Mutating a minibinder against a Bacteroidota copper chaperone

The target was a copper chaperone from Bacteroidota, or possibly one domain of it: MSEFKFKTNINCNNCIRSVSGFIEEVPHLEKWEVNTDHQNKILNVVGDGLSAEAIIEAVEDAGYDIEIIKE

The starting binder was: NRRLRRLRRLFRLARRLLRIARRFARSRRGRYLLRRAQRIYNRVRIMLETGERDEDFYEQTERMLFRIFRKIMEIFRIAAQQ

Computed backbone of the complex, before any changes:
Amino acid sequence: MSEFKFKTNINCNNCIRSVSGFIEEVPHLEKWEVNTDHQNKILNVVGDGLSAEAIIEAVEDAGYDIEIIKE
Amino acid sequence: NRRLRRLRRLFRLARRLLRIARRFARSRRGRYLLRRAQRIYNRVRIMLETGERDEDFYEQTERMLFRIFRKIMEIFRIAAQQ
């Protein structure tokens, strides 16, 4: 089971809906959410065998910035 | 509106290039890239028809158009490799 956190600029409900059309096609994605209360708009994703690179591609295709957060 | 006219010109170019790229997208990777580019294209079309014209609109639309062009260029690169 893989969990990734990303810093993004996904900053509104319409933005979240726009991204959802791209991100939900990513293989192995089980759960995702965007926390817009933070300055950095954190995207959390969970999935068994999930590719962080596939998430990055989907978010960038939707027109938003994204950077993986390393612990 | 000068910014909107520029975006519409880029959109028409993207449409033309996608039509051409279809002829070159023969590999599995190329067809995948074409499918992704067409998905972005369809979203941009809707945004141009119905989107609010705030400051985020112009930046996001241009970024998405650039993503289309990058995928098209990669399709051509793959086709040229044999």

All structures and binding outcomes here were computed, with no affinity measurements behind them.

Trial 1 introduced Arg39→Gln + Ile40→Glu + Met64→Gln into the binder. All three original residues touched target Phe22, and Arg39 also formed a salt bridge with target Glu25. The variant was far less likely to bind, by the model. It had no reliable placement, perhaps because it lost both a charge pair and nonpolar cover for the aromatic ring.

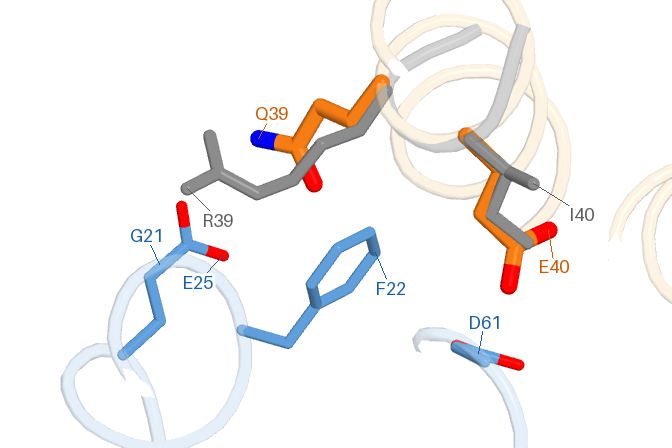
Arg39→Gln + Ile40→Glu overlaid near target Gly21, Phe22, Glu25 and Asp61, with old side chains gray, new ones orange and target residues blue. The close-ups each come from a single predicted structure, whose polar contacts are dashed; the discussion ignores those that don't recur across predictions.

Trial 2 applied Arg39→His + Arg67→Lys to the starting design. Arg39 had paired with target Glu25, and Arg67 with target Glu60 and Asp61. Predicted affinity was far lower, and no dependable complex emerged. Histidine is short and mostly uncharged, while lysine lacks arginine's broad hydrogen-bonding head, so either could have been responsible.

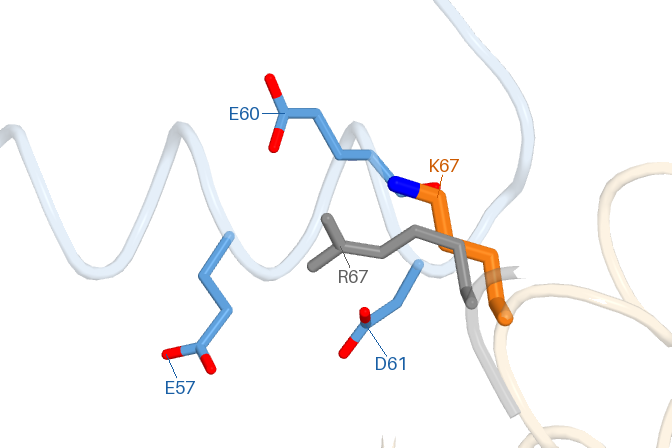
Arg67→Lys beside target Glu57, Glu60 and Asp61.

Trial 3 tested Arg36→Phe + Arg67→Tyr. Arg36 had bridged target Glu25 and Asp61, sharing the latter with Arg67. This design was a far poorer predicted binder. Its position was uncertain, but neutral rings presumably could not replace positive charges facing acids.

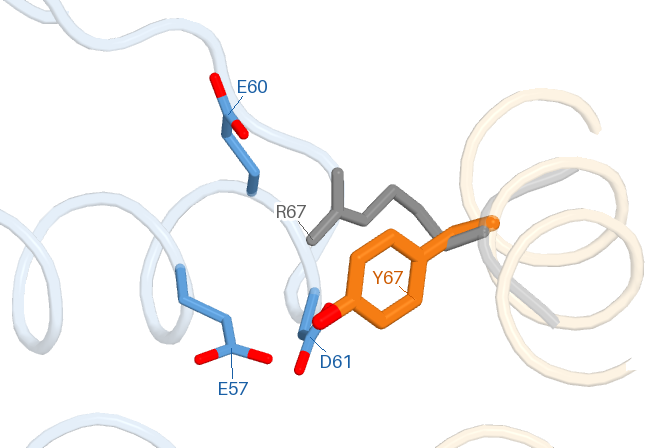
Arg67→Tyr overlaid near target Glu57, Glu60 and Asp61.

Trial 4 made Lys71→Leu + Ile72→Thr in the binder's third helix. Lys71 had formed salt bridges with target Glu57 and Asp61, whereas Ile72 had no lasting contact. The variant was predicted to bind far better and became the current lead. Leu71 only grazed target Asp61, and Thr72 stayed off the interface, but binder Arg36 switched from target Glu25 to Glu57. Removing the lysine may have eased competition for that acidic patch, although neither mutation was tested alone.

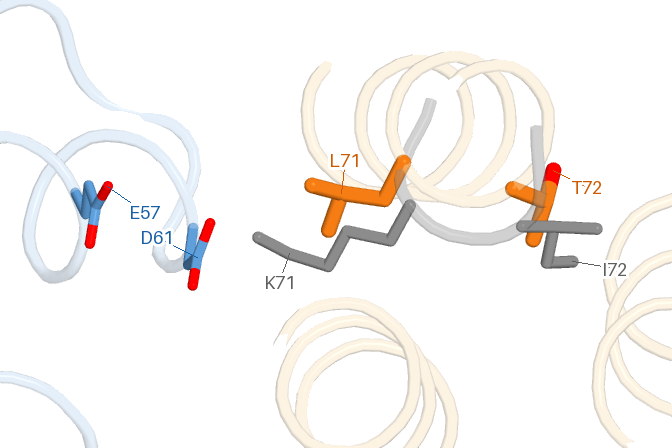
Lys71→Leu + Ile72→Thr with target Glu57 and Asp61.

Trial 5 combined Arg43→Ile + Asp56→Asn. Arg43, in the second helix, had rested against target Phe22, while Asp56 skimmed target Asn11, Cys12 and Cys15. Predicted affinity was lower than for the current lead. Ile43 still met the ring, and Asn56 lightly touched target Cys15 and Tyr64, so the contacts offered no clear explanation.

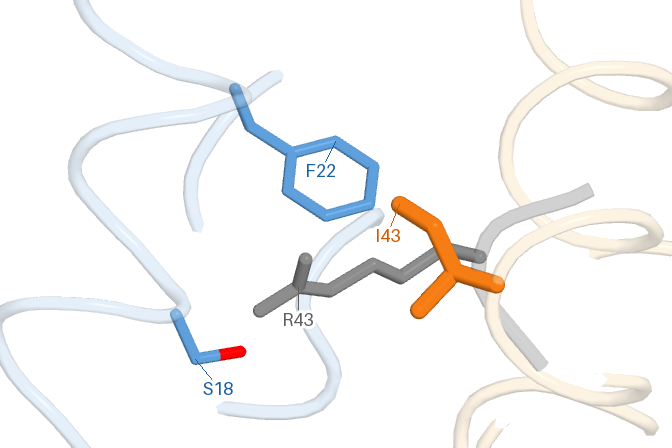
Arg43→Ile beside target Ser18 and Phe22.

Trial 6 tried Leu13→Arg + Ile20→Arg + Arg43→Ile. Of the replaced residues, only Arg43 had steadily contacted the target, at Phe22. The design was predicted to bind worse. Ile43 kept that contact, and binder Arg39 gained a hydrogen bond to the backbone of target Gly21. Charging two nonpolar positions in the first helix may have disturbed the binder's own packing.

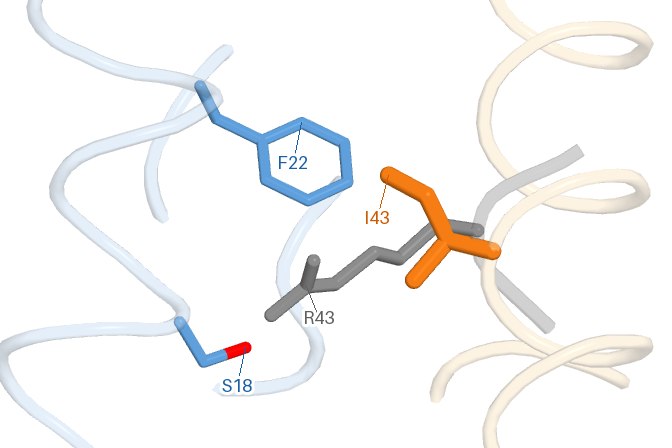
Arg43→Ile with target Ser18 and Phe22.

Trial 7 made Arg36→Phe + Gln60→Arg. Arg36 had paired with target Glu57 and Asp61, and Gln60 had hydrogen-bonded to target Ser18, Tyr64 and the Ala62 backbone. By the model, binding was far less likely. No convincing arrangement was found, plausibly because two polar networks were disrupted together.

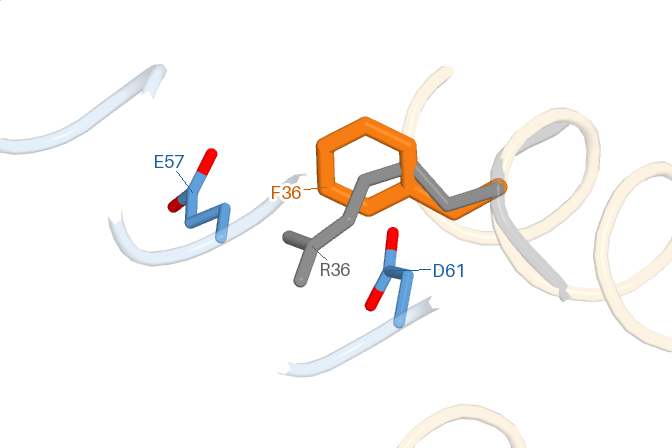
Arg36→Phe overlaid near target Glu57 and Asp61.

Trial 8 tested Arg39→Ile + Ile40→Phe + Leu71→Lys. Arg39 had engaged target Phe22 and Glu25, while Ile40 and, faintly, Leu71 touched target Asp61. Predicted affinity was far lower, with no trustworthy binding geometry. A lost salt bridge, crowding by phenylalanine and the restored lysine were all possible causes.

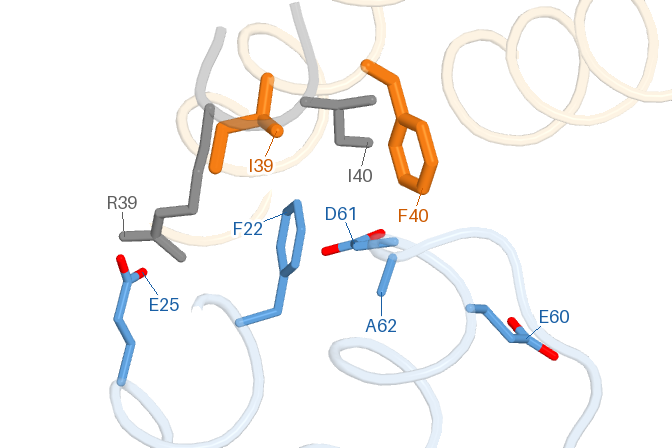
Arg39→Ile + Ile40→Phe near target Phe22, Glu25 and Asp61.

Trial 9, Arg28→Ala + Ile46→Gln + Glu62→Arg, changed binder residues without persistent target contacts. Predicted affinity was about the same, and the current lead stayed. The replacements also lay outside the interface, which probably explained the tolerance.

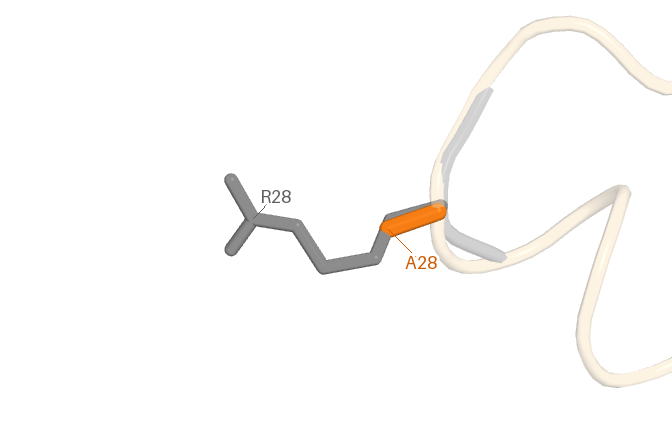
Arg28→Ala, with no target residue close enough to draw.

Trial 10 paired Arg3→Gln + Asp56→Asn. Arg3 had no regular target partner, and Asp56 brushed target Asn11, Cys12 and Cys15. The variant was predicted to bind about equally well and was not kept. Asn56 preserved those light contacts. This suggested that Arg43→Ile, alone or in combination, had contributed to the decline in trial 5.

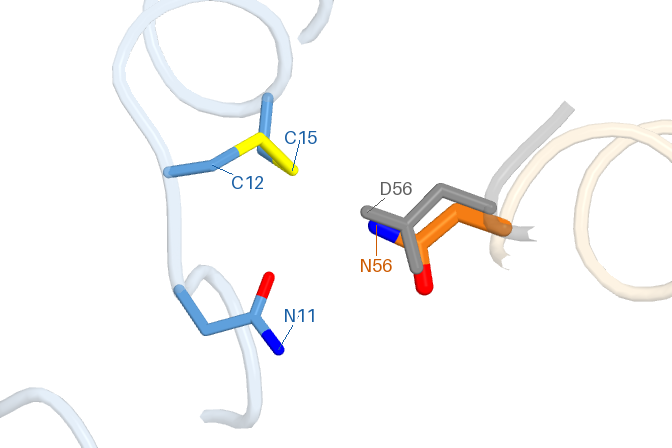
Asp56→Asn beside target Asn11, Cys12 and Cys15.

Trial 11 introduced Arg39→His + Gln60→Ala + Arg63→Lys. Arg39 had met target Phe22 and Glu25, Gln60 target Ser18, Ala62 and Tyr64, and Arg63 target Gly63 and Asp65. The result was a far poorer predicted binder. His39 kept the ring contact but offered target Glu25 only a hydrogen bond, Ala60 scarcely reached target Ser18, and Lys63 turned to target Tyr64. Losing the salt bridges along with glutamine's hydrogen bonds likely outweighed the new contacts.

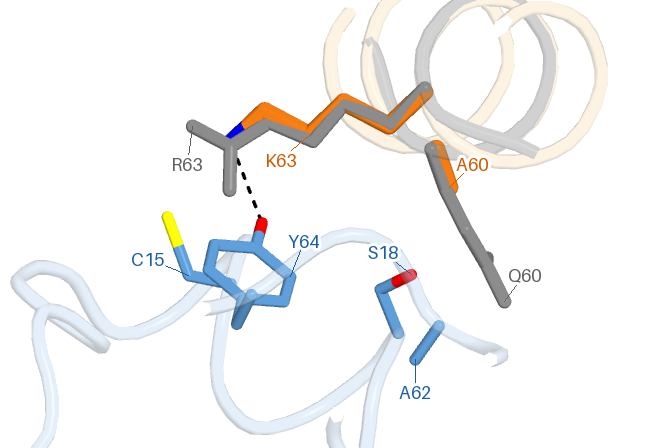
Gln60→Ala + Arg63→Lys in overlay near target Cys15, Ser18, Ala62 and Tyr64.

Trial 12 made Arg43→Ile + Met47→Lys + Glu59→Gly. Arg43 had leaned on target Phe22, and the other two had no stable target contacts. The design was predicted to bind better and became the current lead. Ile43 retained the ring contact, while Lys47 and Gly59 remained unengaged. Binder Arg39 and Asp56 gained hydrogen bonds to target Gly21 and Tyr64, respectively, though binder Arg63 lost target Asp65 and binder Met64 lost target Phe22. Since Ile43 had appeared in two poorer variants, its companions probably mattered, perhaps by making the binder more positive toward an acidic target.

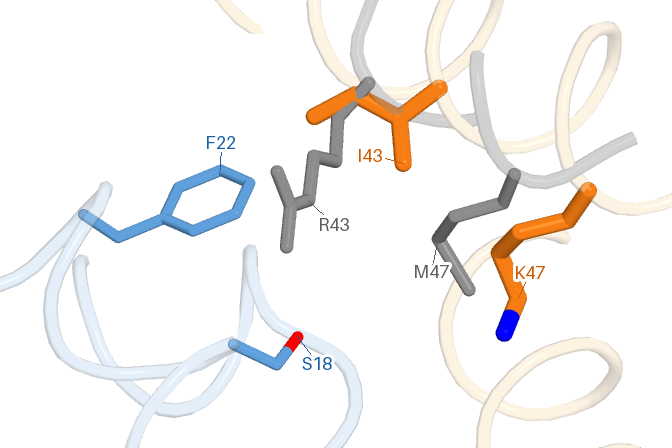
Arg43→Ile + Met47→Lys with target Ser18 and Phe22.

Trial 13 tested Arg36→Ile + Gln60→Ile + Met64→Lys. Arg36 had held target Glu57 and Asp61, Gln60 had hydrogen-bonded to target Ser18 and Ala62, and Met64 lay against that alanine. Predicted affinity was far lower, and the binder could not be placed reliably. Isoleucine side chains cannot make those polar bonds, and lysine may have brought charge into a nonpolar contact.

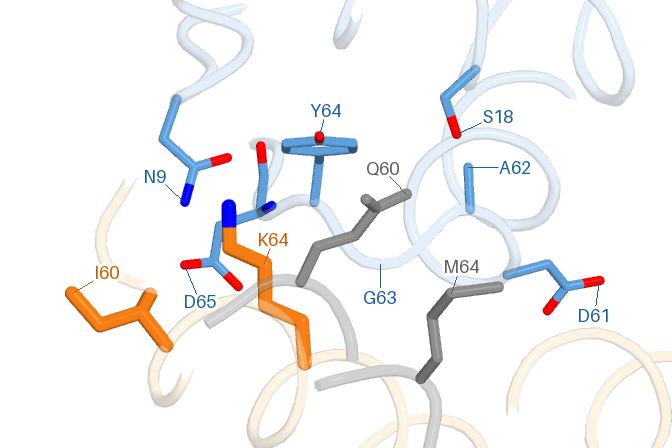
Gln60→Ile + Met64→Lys overlaid near target Ser18, Ala62, Gly63 and Tyr64.

Trial 14, Ile20→Arg + Glu74→Arg, replaced two binder residues lacking consistent target partners. By the model, binding was about as likely as before, so the current lead remained. Arg20 made no steady contact, but binder Arg74 and Arg67 both gained salt bridges to target Glu57. That acid was already paired with binder Arg36, so extra partners may have added little.

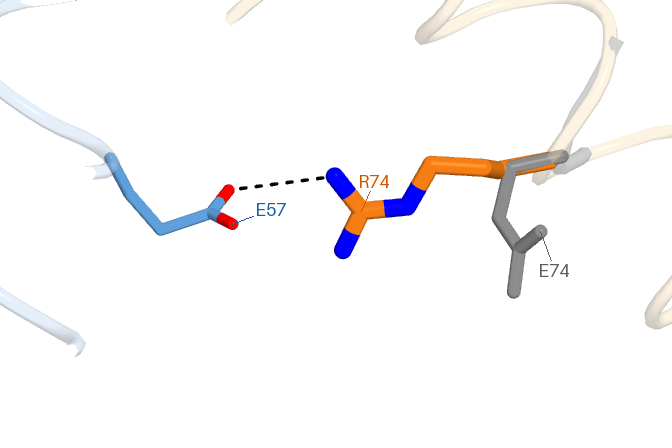
Glu74→Arg beside target Glu57.

Trial 15 combined Arg36→Ala + Asp54→Arg. Arg36 had bridged target Glu57 and Asp61, while Asp54 sat in a binder loop outside the interface. The variant was predicted to bind far worse and had no well-defined docking position. Truncating Arg36 was the likelier cause, though the loop's charge reversal could have contributed.

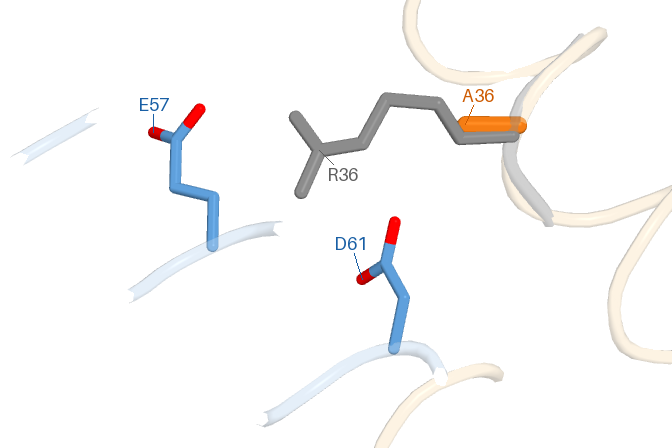
Arg36→Ala overlaid near target Glu57 and Asp61.

Trial 16 tried Met64→Arg + Leu71→Ala. Met64 had covered target Ala62, and Leu71 had just reached target Asp61. This was a far poorer predicted binder. Arg64 hydrogen-bonded to the target backbone at Asp61 and Ala62, and Ala71 lost contact. Binder Arg36 shifted a salt bridge from target Glu57 to Glu60, and binder Arg39 left target Gly21 and Phe22. Accommodating a larger, charged residue may have displaced these arginines.

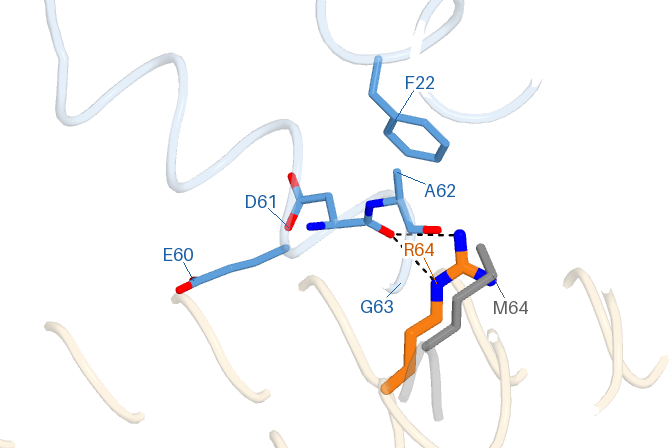
Met64→Arg among target Phe22, Glu60, Asp61, Ala62 and Gly63.

Trial 17 made Arg39→Phe + Arg67→Val. Arg39 had contacted target Gly21, Phe22 and Glu25, and Arg67 target Glu60 and Asp61. Predicted affinity was far lower. Phe39 lay against target Gly21 and Phe22, and Val67 against target Asp61, but the salt bridges at both positions were gone. Added packing around target Phe22 from binder Ile40 and Met64 apparently could not compensate.

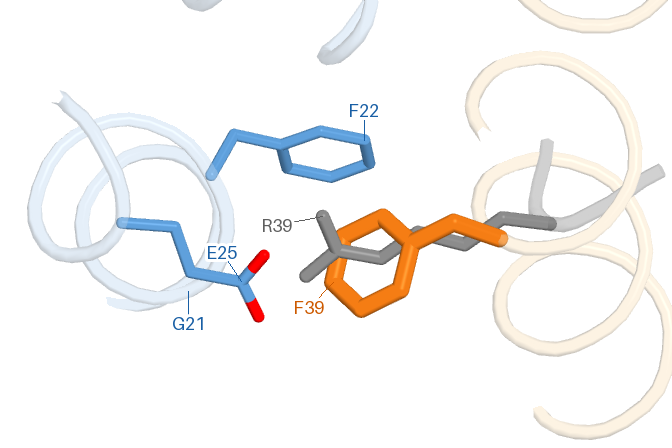
Arg39→Phe beside target Gly21, Phe22 and Glu25.

The best design came from trial 12 and carried Arg43→Ile + Met47→Lys + Glu59→Gly + Lys71→Leu + Ile72→Thr. It was predicted to bind far better than the start, with a confidently modelled interface.

Its sequence was: NRRLRRLRRLFRLARRLLRIARRFARSRRGRYLLRRAQRIYNIVRIKLETGERDEDFYGQTERMLFRIFRLTMEIFRIAAQQ

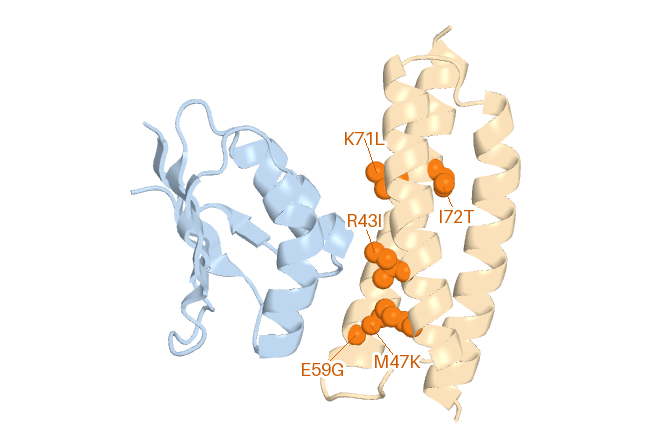
The whole final complex, with the target pale blue, the binder pale orange and side chains differing from the start as orange spheres.

Against this target, the predictions favored binder arginines facing the acids: Arg36 for target Glu57 and Asp61, Arg39 for target Glu25 and nearby Phe22, and Arg67 for target Glu60 and Asp61. They also favored hydrogen-bonding side chains along the target's Ala62 to Tyr64 stretch, chiefly binder Gln60, supported by Asp56 and Arg63. Nonpolar binder Ile40 and Met64 suited the contacts with target Asp61 and Ala62, while either arginine or isoleucine at binder position 43 could cover target Phe22.

The predictions disfavored combinations that replaced the three acid-facing arginines or Gln60, or put polar residues at binder position 64, although no mutation was tested singly. More salt bridges were not automatically better: the largest predicted gain came with a pair of mutations that swapped the salt-bridging lysine at binder position 71 for leucine.